The target is a predicted Zn peptidase from Eubacteriales.

Target sequence: MDPSTVYRQVQALIRHWGTSDPVRLAADMGIRVYDCPDFRDLLGMYTYRWKHRIVLMNPNVSEDLYRMVLAHELGHDQLHRQLAGGEGLQEFQLFRMAGRTEYEANAFAAHLLIDDGELAELVREGYDAEAAASMLCVDVNLLLIKVQQMQKLGVPLKLPYAPDGAFFRNVRE

Starting minibinder sequence: SKDKRLKAMFVSVLKGFLDTAKEESSDKAKVGEAERLYNDVKAAAGTEKNMKKYTRLFTNVLVFIVMIIENN

This is the structural model for those sequences.
């Protein structure tokens, strides 16, 4: 999917519902979110059956991780709904870059959770990737996806970082 | 095994939803059908080796129970 399409879809969603909070967005959009305390390794699961949009969440994680996983599942709801119609989409590792579908859901989450203006300000103030991610309350890998996406949109952001080179090797445009 | 743990977790999740449906729904026929479907998923945990097929069975029964809860 074209990077500008994912970005514009996120911006339109925020504008329409008036929030970037994934918990409020899920409720407003009619997506059923259920906390499943029995989840262990599984972080979240998205399914779409008989027009029902359901997310099962692992509530035993940090608030920041919960928000990032839920934002990722909203990405599947918006971009990959028909792929979930069979056995659903299960998440055991956030930011596993096993292909375009997972990268697109992470790009969606990155645009949803990371405000463009706030990121631009942190970059201008000279914060490195780890510090900026901490201040934005996101995993550094989500921040790096956001930076890559903004560069593809023609907005170059220079963020000092210690990248895991393997993180981007599996992503294809 | 990871598959065995995941199946047990799915069965436990369905039981929680079924119990909620039993408490909240007055539609005894639909709750009875939900319980039969739950028992099918529980039984299949020991016999179905294909995790994609098992997960599909789980999601179908989950959505059926959610529909009962939401329509009470």
């Amino acid at each position: 999917m074209d990077p500008s399409t994912v970005y514009r879809q996120v911006q339109a969603l925020i504008r329409h519902w008036g929030t970037s909070d994934p918990v409020r967005l899920a409720a407003d959009m009619g997506i059923r979110v259920y906390d499943c305390p029995d989840f262990r390794d599984l972080l979240g699961m998205y399914t779409y059956r008989w027009k029902h949009r359901i997310v099962l969440m692992n509530p035993n994680v940090s608030e920041d991780l919960y928000r990032m996983v839920l934002a990722h599942e909203l990405g599947h709801d918006q971009l990959h709904r028909q792929l979930a119609g069979g056995e659903g989409l299960q998440e055991f590792q956030l930011f596993r870059m096993a292909g375009r579908t997972e990268y697109e859901a992470n790009a969606f989450a990155a645009h949803l959770l990371i405000d463009d203006g706030e990121l631009a300000e942190l970059v201008r103030e000279g914060y490195d990737a780890e510090a900026a991610a901490s201040m934005l309350c996101v995993d550094v890998n989500l921040l790096l996806i956001k930076v890559q996406q903004m560069q593809k949109l023609g907005v170059p952001l220079k963020l000092p970082y210690a990248p895991d080179g393997a993180f981007f090797r599996n992503v294809r445009e | 095994s990871k598959d065995k743990r995941l199946k047990a977790m799915f069965v436990s999740v369905l039981k929680g939803f079924l119990d909620t449906a039993k408490e909240e729904s007055s539609d005894k026929a639909k709750v009875g059908e939900a319980e039969r479907l739950y028992n099918d998923v529980k039984a299949a945990a020991g016999t179905e080796k294909n995790m994609k097929k098992y997960t599909r069975l789980f999601t179908n029964v989950l959505v059926f129970i959610v529909m009962i809860i939401e329509n009470n």

All structures and changes in binding described here were computed, not measured.

The first design changed T to V at position 55 and L to K at position 62, which pushed predicted binding sharply downward. In the starting design, these residues of the binder's third helix rested against target E87 and L56, respectively. The variant could not be placed reliably on the target, so its contacts were unknown. A charged lysine beside nonpolar L56 was a plausible cause, although neither substitution was tested alone.

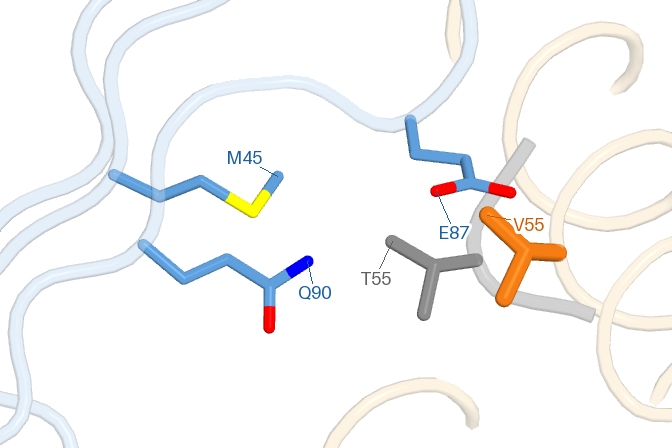
T to V at position 55, with the old side chain in gray, the new one in orange, and target M45, E87 and Q90 in blue. Each close-up shows one of several predicted models, with close polar atoms joined by dashes; the text goes by what most predictions agree on, which may be fewer bonds.

The variant with N to D at position 60 and E to Y at position 70 underperformed the starting design in predicted binding. Binder D60 formed a salt bridge with target R49 where asparagine had made a hydrogen bond. Binder Y70 still touched target R32 and hydrogen-bonded to Y34, but a neutral ring could not keep the salt bridge to R32. The lost ion pair may have mattered more than the new one.

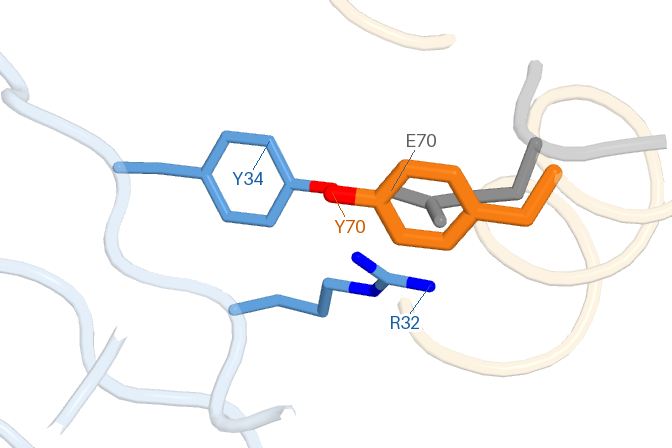
E to Y at position 70, beside target R32 and Y34.

The next mutant carried F to H at position 10 and E to K at position 70; modelled binding was greatly diminished, and no dependable bound structure emerged. Binder F10, in the first helix, had lain against target M45, while E70 had paired with target R32. A more polar ring beside methionine and a positive charge beside arginine could each have been unfavorable.

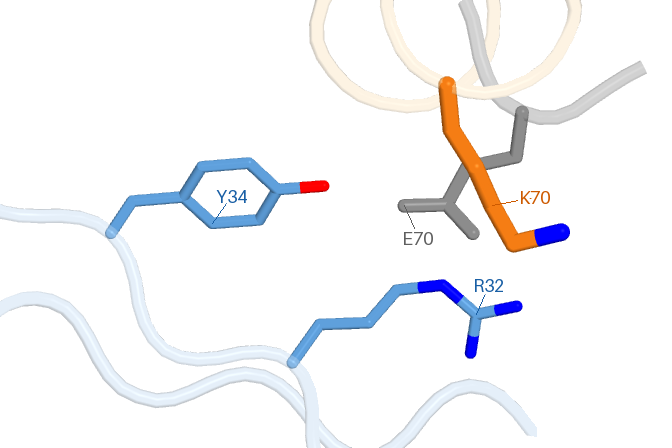
E to K at position 70, beside target R32 and Y34.

With M to A at position 9 and G to N at position 16, binding rose, according to the model. Binder A9 kept methionine's contacts with target D38 and F39 but did not reach L42, which binder L6 now touched. Binder F10 gained contact with target F39 as V13 lost it. Position 16 had no stable partner before or after, though replacing flexible glycine may have steadied the first helix. Both substitutions were carried forward, their separate effects unknown.

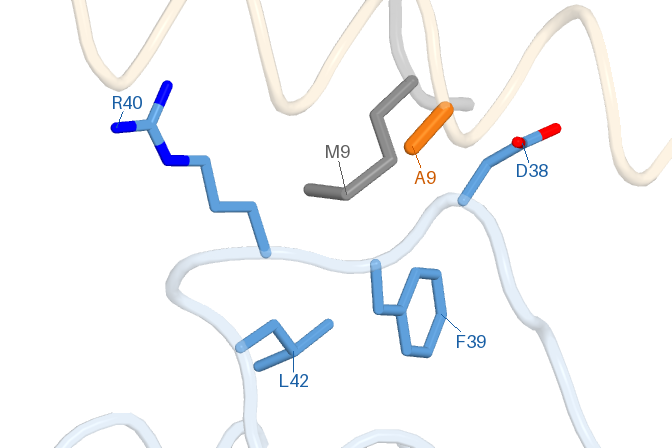
M to A at position 9, with target D38, F39, R40 and L42.

The prediction for R to K at position 5, F to N at position 64 and E to W at position 70 was that binding would weaken if all three were introduced. Binder R5 and E70 had formed salt bridges with target D41 and R32, and neither replacement held a lasting contact. Binder N64 settled against target W50, which phenylalanine had only grazed, but this apparently did not make up for the lost charge pairs.

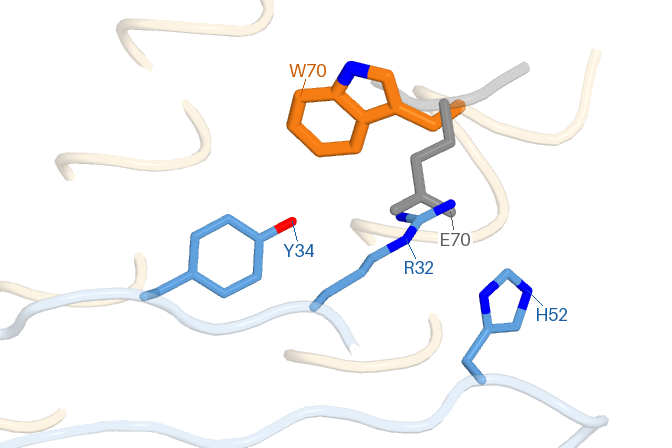
E to W at position 70, with target R32, Y34 and H52.

When K to A at position 52 and L to R at position 62 were introduced into the best design so far, computed binding declined steeply, and the binder's placement became uncertain. Binder K52 had only brushed target E87, whereas L62 had sat against L56 on a target strand. As with the earlier lysine, the result suggested that this nonpolar site tolerated a positive charge poorly, though again another substitution was present.

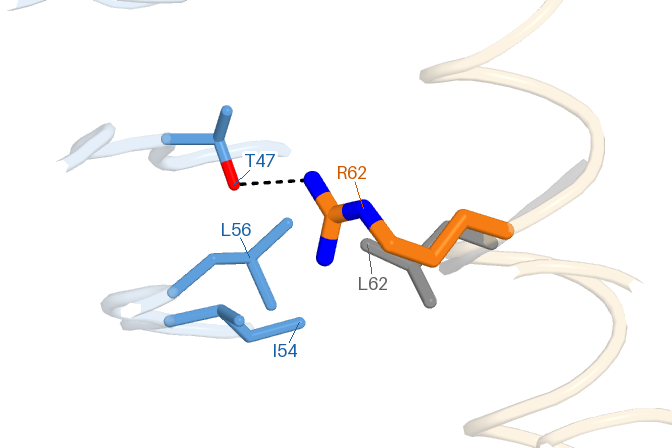
L to R at position 62, with target T47, I54 and L56.

On its own, T to H at position 59 drove predicted binding far downward. The binder's threonine had only skimmed target M45, T47, G86 and E87. Histidine pressed against target M45, T47, E87 and G88, and hydrogen-bonded to T47 and the E87 backbone. Elsewhere, however, binder K2, F10 and R56 lost contact with target D41, F39 and E87, respectively. The ring was probably too bulky, making local contacts at the expense of the wider fit.

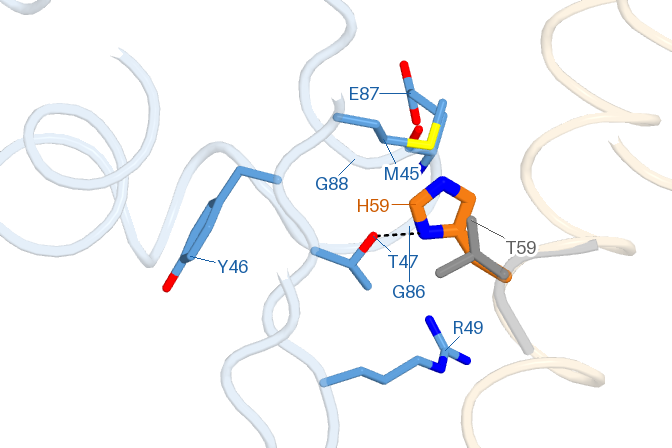
T to H at position 59, with target M45, T47, E87 and G88 among the surrounding residues.

The variant combining R to K at position 5 with V to M at position 63 fell short of the best design so far in modelled binding. Binder K5 gave up the salt bridge to target D41 and lay near the like-charged R40. Binder V63 had touched target R49, W50 and H52, while the longer methionine met T47, Y48, R49 and I54. Either charge repulsion or the altered packing could have been responsible.

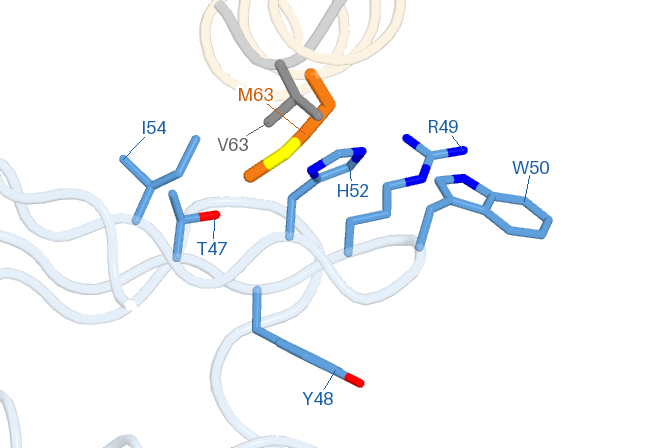
V to M at position 63, with target T47, Y48, R49, W50, H52 and I54.

Another mutant carried only T to V at position 59; its predicted binding was enhanced. Where threonine had made glancing contacts, valine nestled against target T47, R49 and E87, and neighboring binder N60 gained contact with target W50. Valine has nearly the shape of threonine, with a methyl in place of the hydroxyl, so the site seemed to favor more nonpolar surface without more bulk. The substitution was kept.

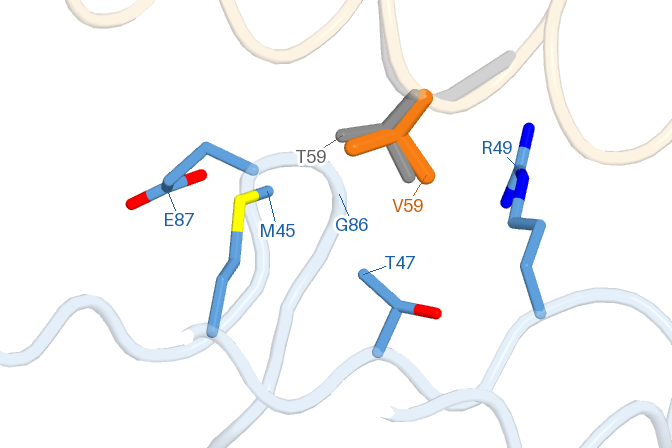
T to V at position 59, with target M45, T47, R49, G86 and E87.

R to H at position 56 was tried next, and binding dropped in the model. The binder's arginine had lain along target loop residues G86 and E87, forming a salt bridge with the latter. Histidine, shorter and mostly uncharged, retained only the G86 contact. Binder V59 and N60 also lost their packing against target R49 and W50, suggesting that arginine helped seat this stretch of helix.

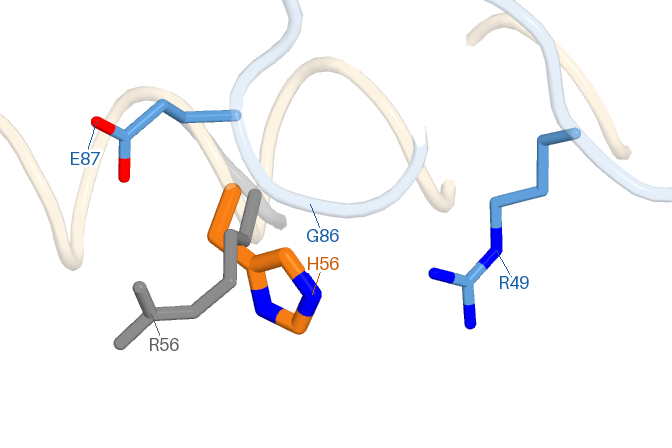
R to H at position 56, with target R49, G86 and E87.

If A to M at position 9, T to L at position 55 and L to S at position 57 were introduced together, the model indicated, binding would improve. The restored binder M9 reached target L42 as well as D38 and F39. Binder L55 lay against target E87 as threonine had, and position 57 had no persistent contact in either form. Elsewhere, binder F10 met target L42 and binder N16 hydrogen-bonded to target D38, although binder R5 lost its salt bridge. Fuller nonpolar packing around L42 may have helped, but no substitution could be credited individually. All three were carried forward.

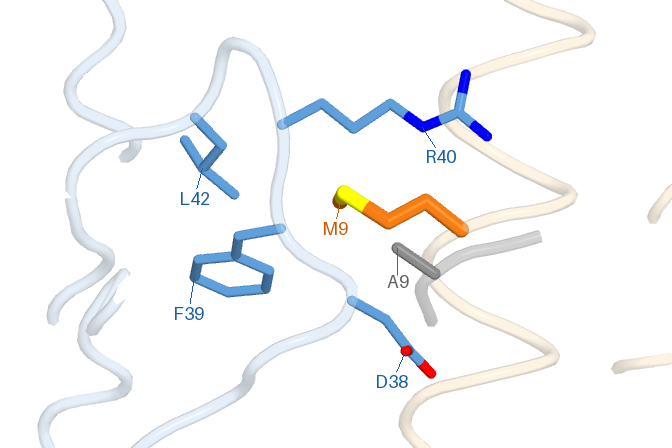
A to M at position 9, with target D38, F39, R40 and L42.

When M to E at position 9 and L to K at position 55 entered the best design so far, predicted binding declined. Binder E9 hydrogen-bonded to the backbone of target R40, but lost contact with D38 and L42 and brought its negative charge close to D41. Binder K55 stayed against target E87 and added a hydrogen bond to Q90. The new polar bonds apparently did not offset the repulsion and lost packing.

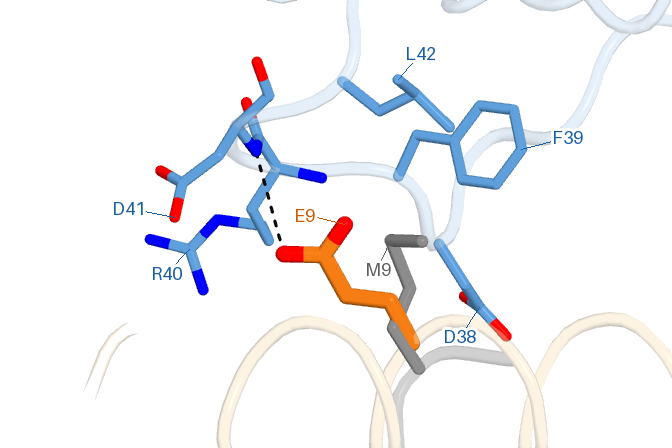
M to E at position 9, with target D38, F39, R40, D41 and L42.

Together, V to F at position 13, F to V at position 17 and M to T at position 67 sent computed binding sharply downward. Binder F17 had touched target Y34 and L56, and the smaller valine held neither. Binder F13 reached both and kept target C36 but left F39, while T67 preserved the contact with target H52. An aromatic ring one helical turn away therefore seemed a poor replacement for F17, though the three effects could not be separated.

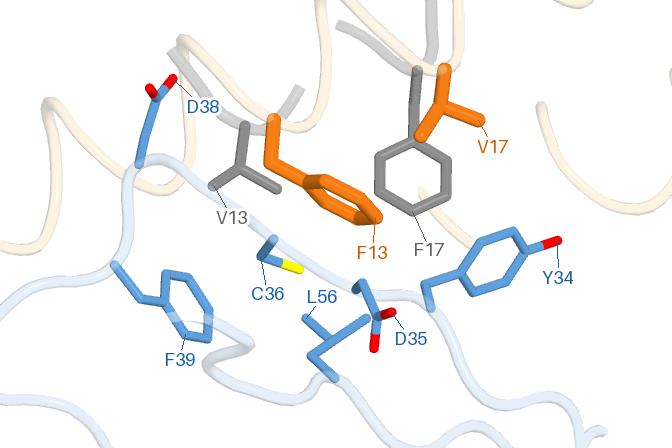
V to F at position 13 and F to V at position 17, near target Y34, C36, F39 and L56.

The variant with F to I at position 10 and E to W at position 70 trailed the best design so far by a wide margin in predicted binding. Binder I10 lost phenylalanine's contacts with target L42 and M45, perhaps because it was too short. Binder W70 lay against target R32 and H52 but could not replace the salt bridge to R32. Either loss could have contributed.

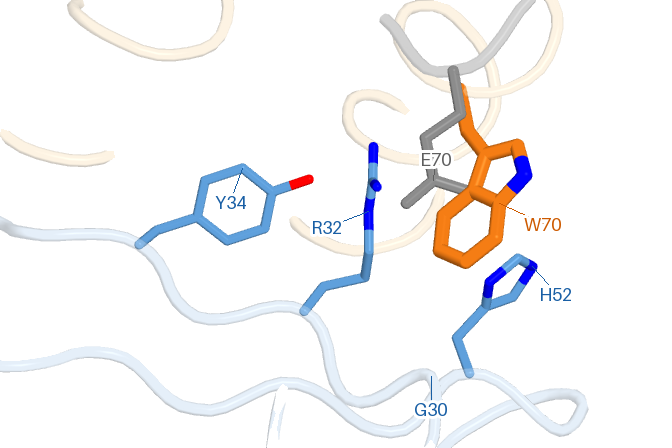
E to W at position 70, with target G30, R32, Y34 and H52.

A further mutant carried F to M at position 17, V to A at position 59 and M to I at position 67; modelled binding was much diminished. Binder M17 kept target Y34 but lost L56, and A59 only grazed the site where valine had met target T47, R49 and E87. Binder I67 still touched target H52. Thinner packing at positions 17 and 59 was the likeliest explanation.

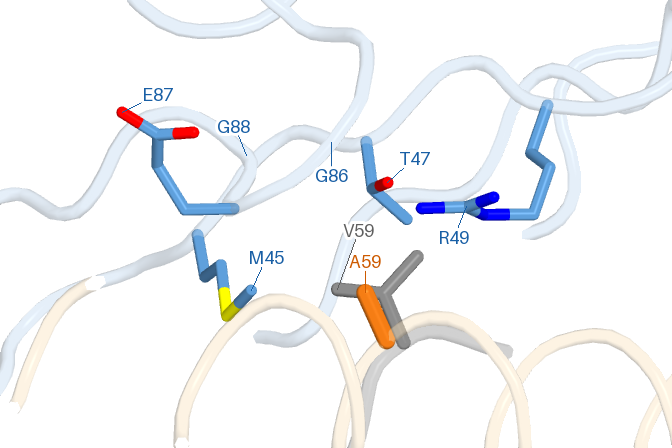
V to A at position 59, near target T47, R49, G86 and E87.

The best design overall differed from the start by G to N at position 16, T to L at position 55, L to S at position 57 and T to V at position 59. It was predicted to bind far better than the starting design, with a confidently modelled interface.

Final sequence: SKDKRLKAMFVSVLKNFLDTAKEESSDKAKVGEAERLYNDVKAAAGTEKNMKKYLRSFVNVLVFIVMIIENN

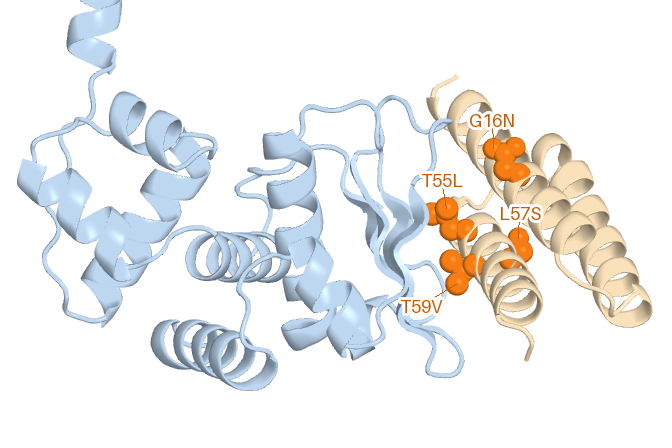
The whole final complex, with the target in pale blue, the binder in pale orange and the side chains that differ from the start as orange spheres.

For this target, the predictions favor a binder whose first and third helices present a closely fitted nonpolar face. On the first helix, M9, F10, V13 and F17 cover target F39, L42, M45, Y34 and L56, with aromatic rings apparently preferred at positions 10 and 17. On the third, F58, L62, V63 and V66 lie over the target's strands. The clearest evidence, from single substitutions, supports compact, nonpolar valine at binder position 59 and arginine over histidine at position 56, beside the target's G86 and E87.

Around this face, the predictions favor matched polar partners: binder E70 with target R32, binder N60 with target R49, and binder S12 and N16 with target D38. They disfavor a bulky histidine at binder position 59. Less certainly, because the substitutions came in groups, they also disfavor positive charge at position 62, negative charge at position 9, smaller side chains at positions 10, 17 and 59, and loss of the glutamate at position 70.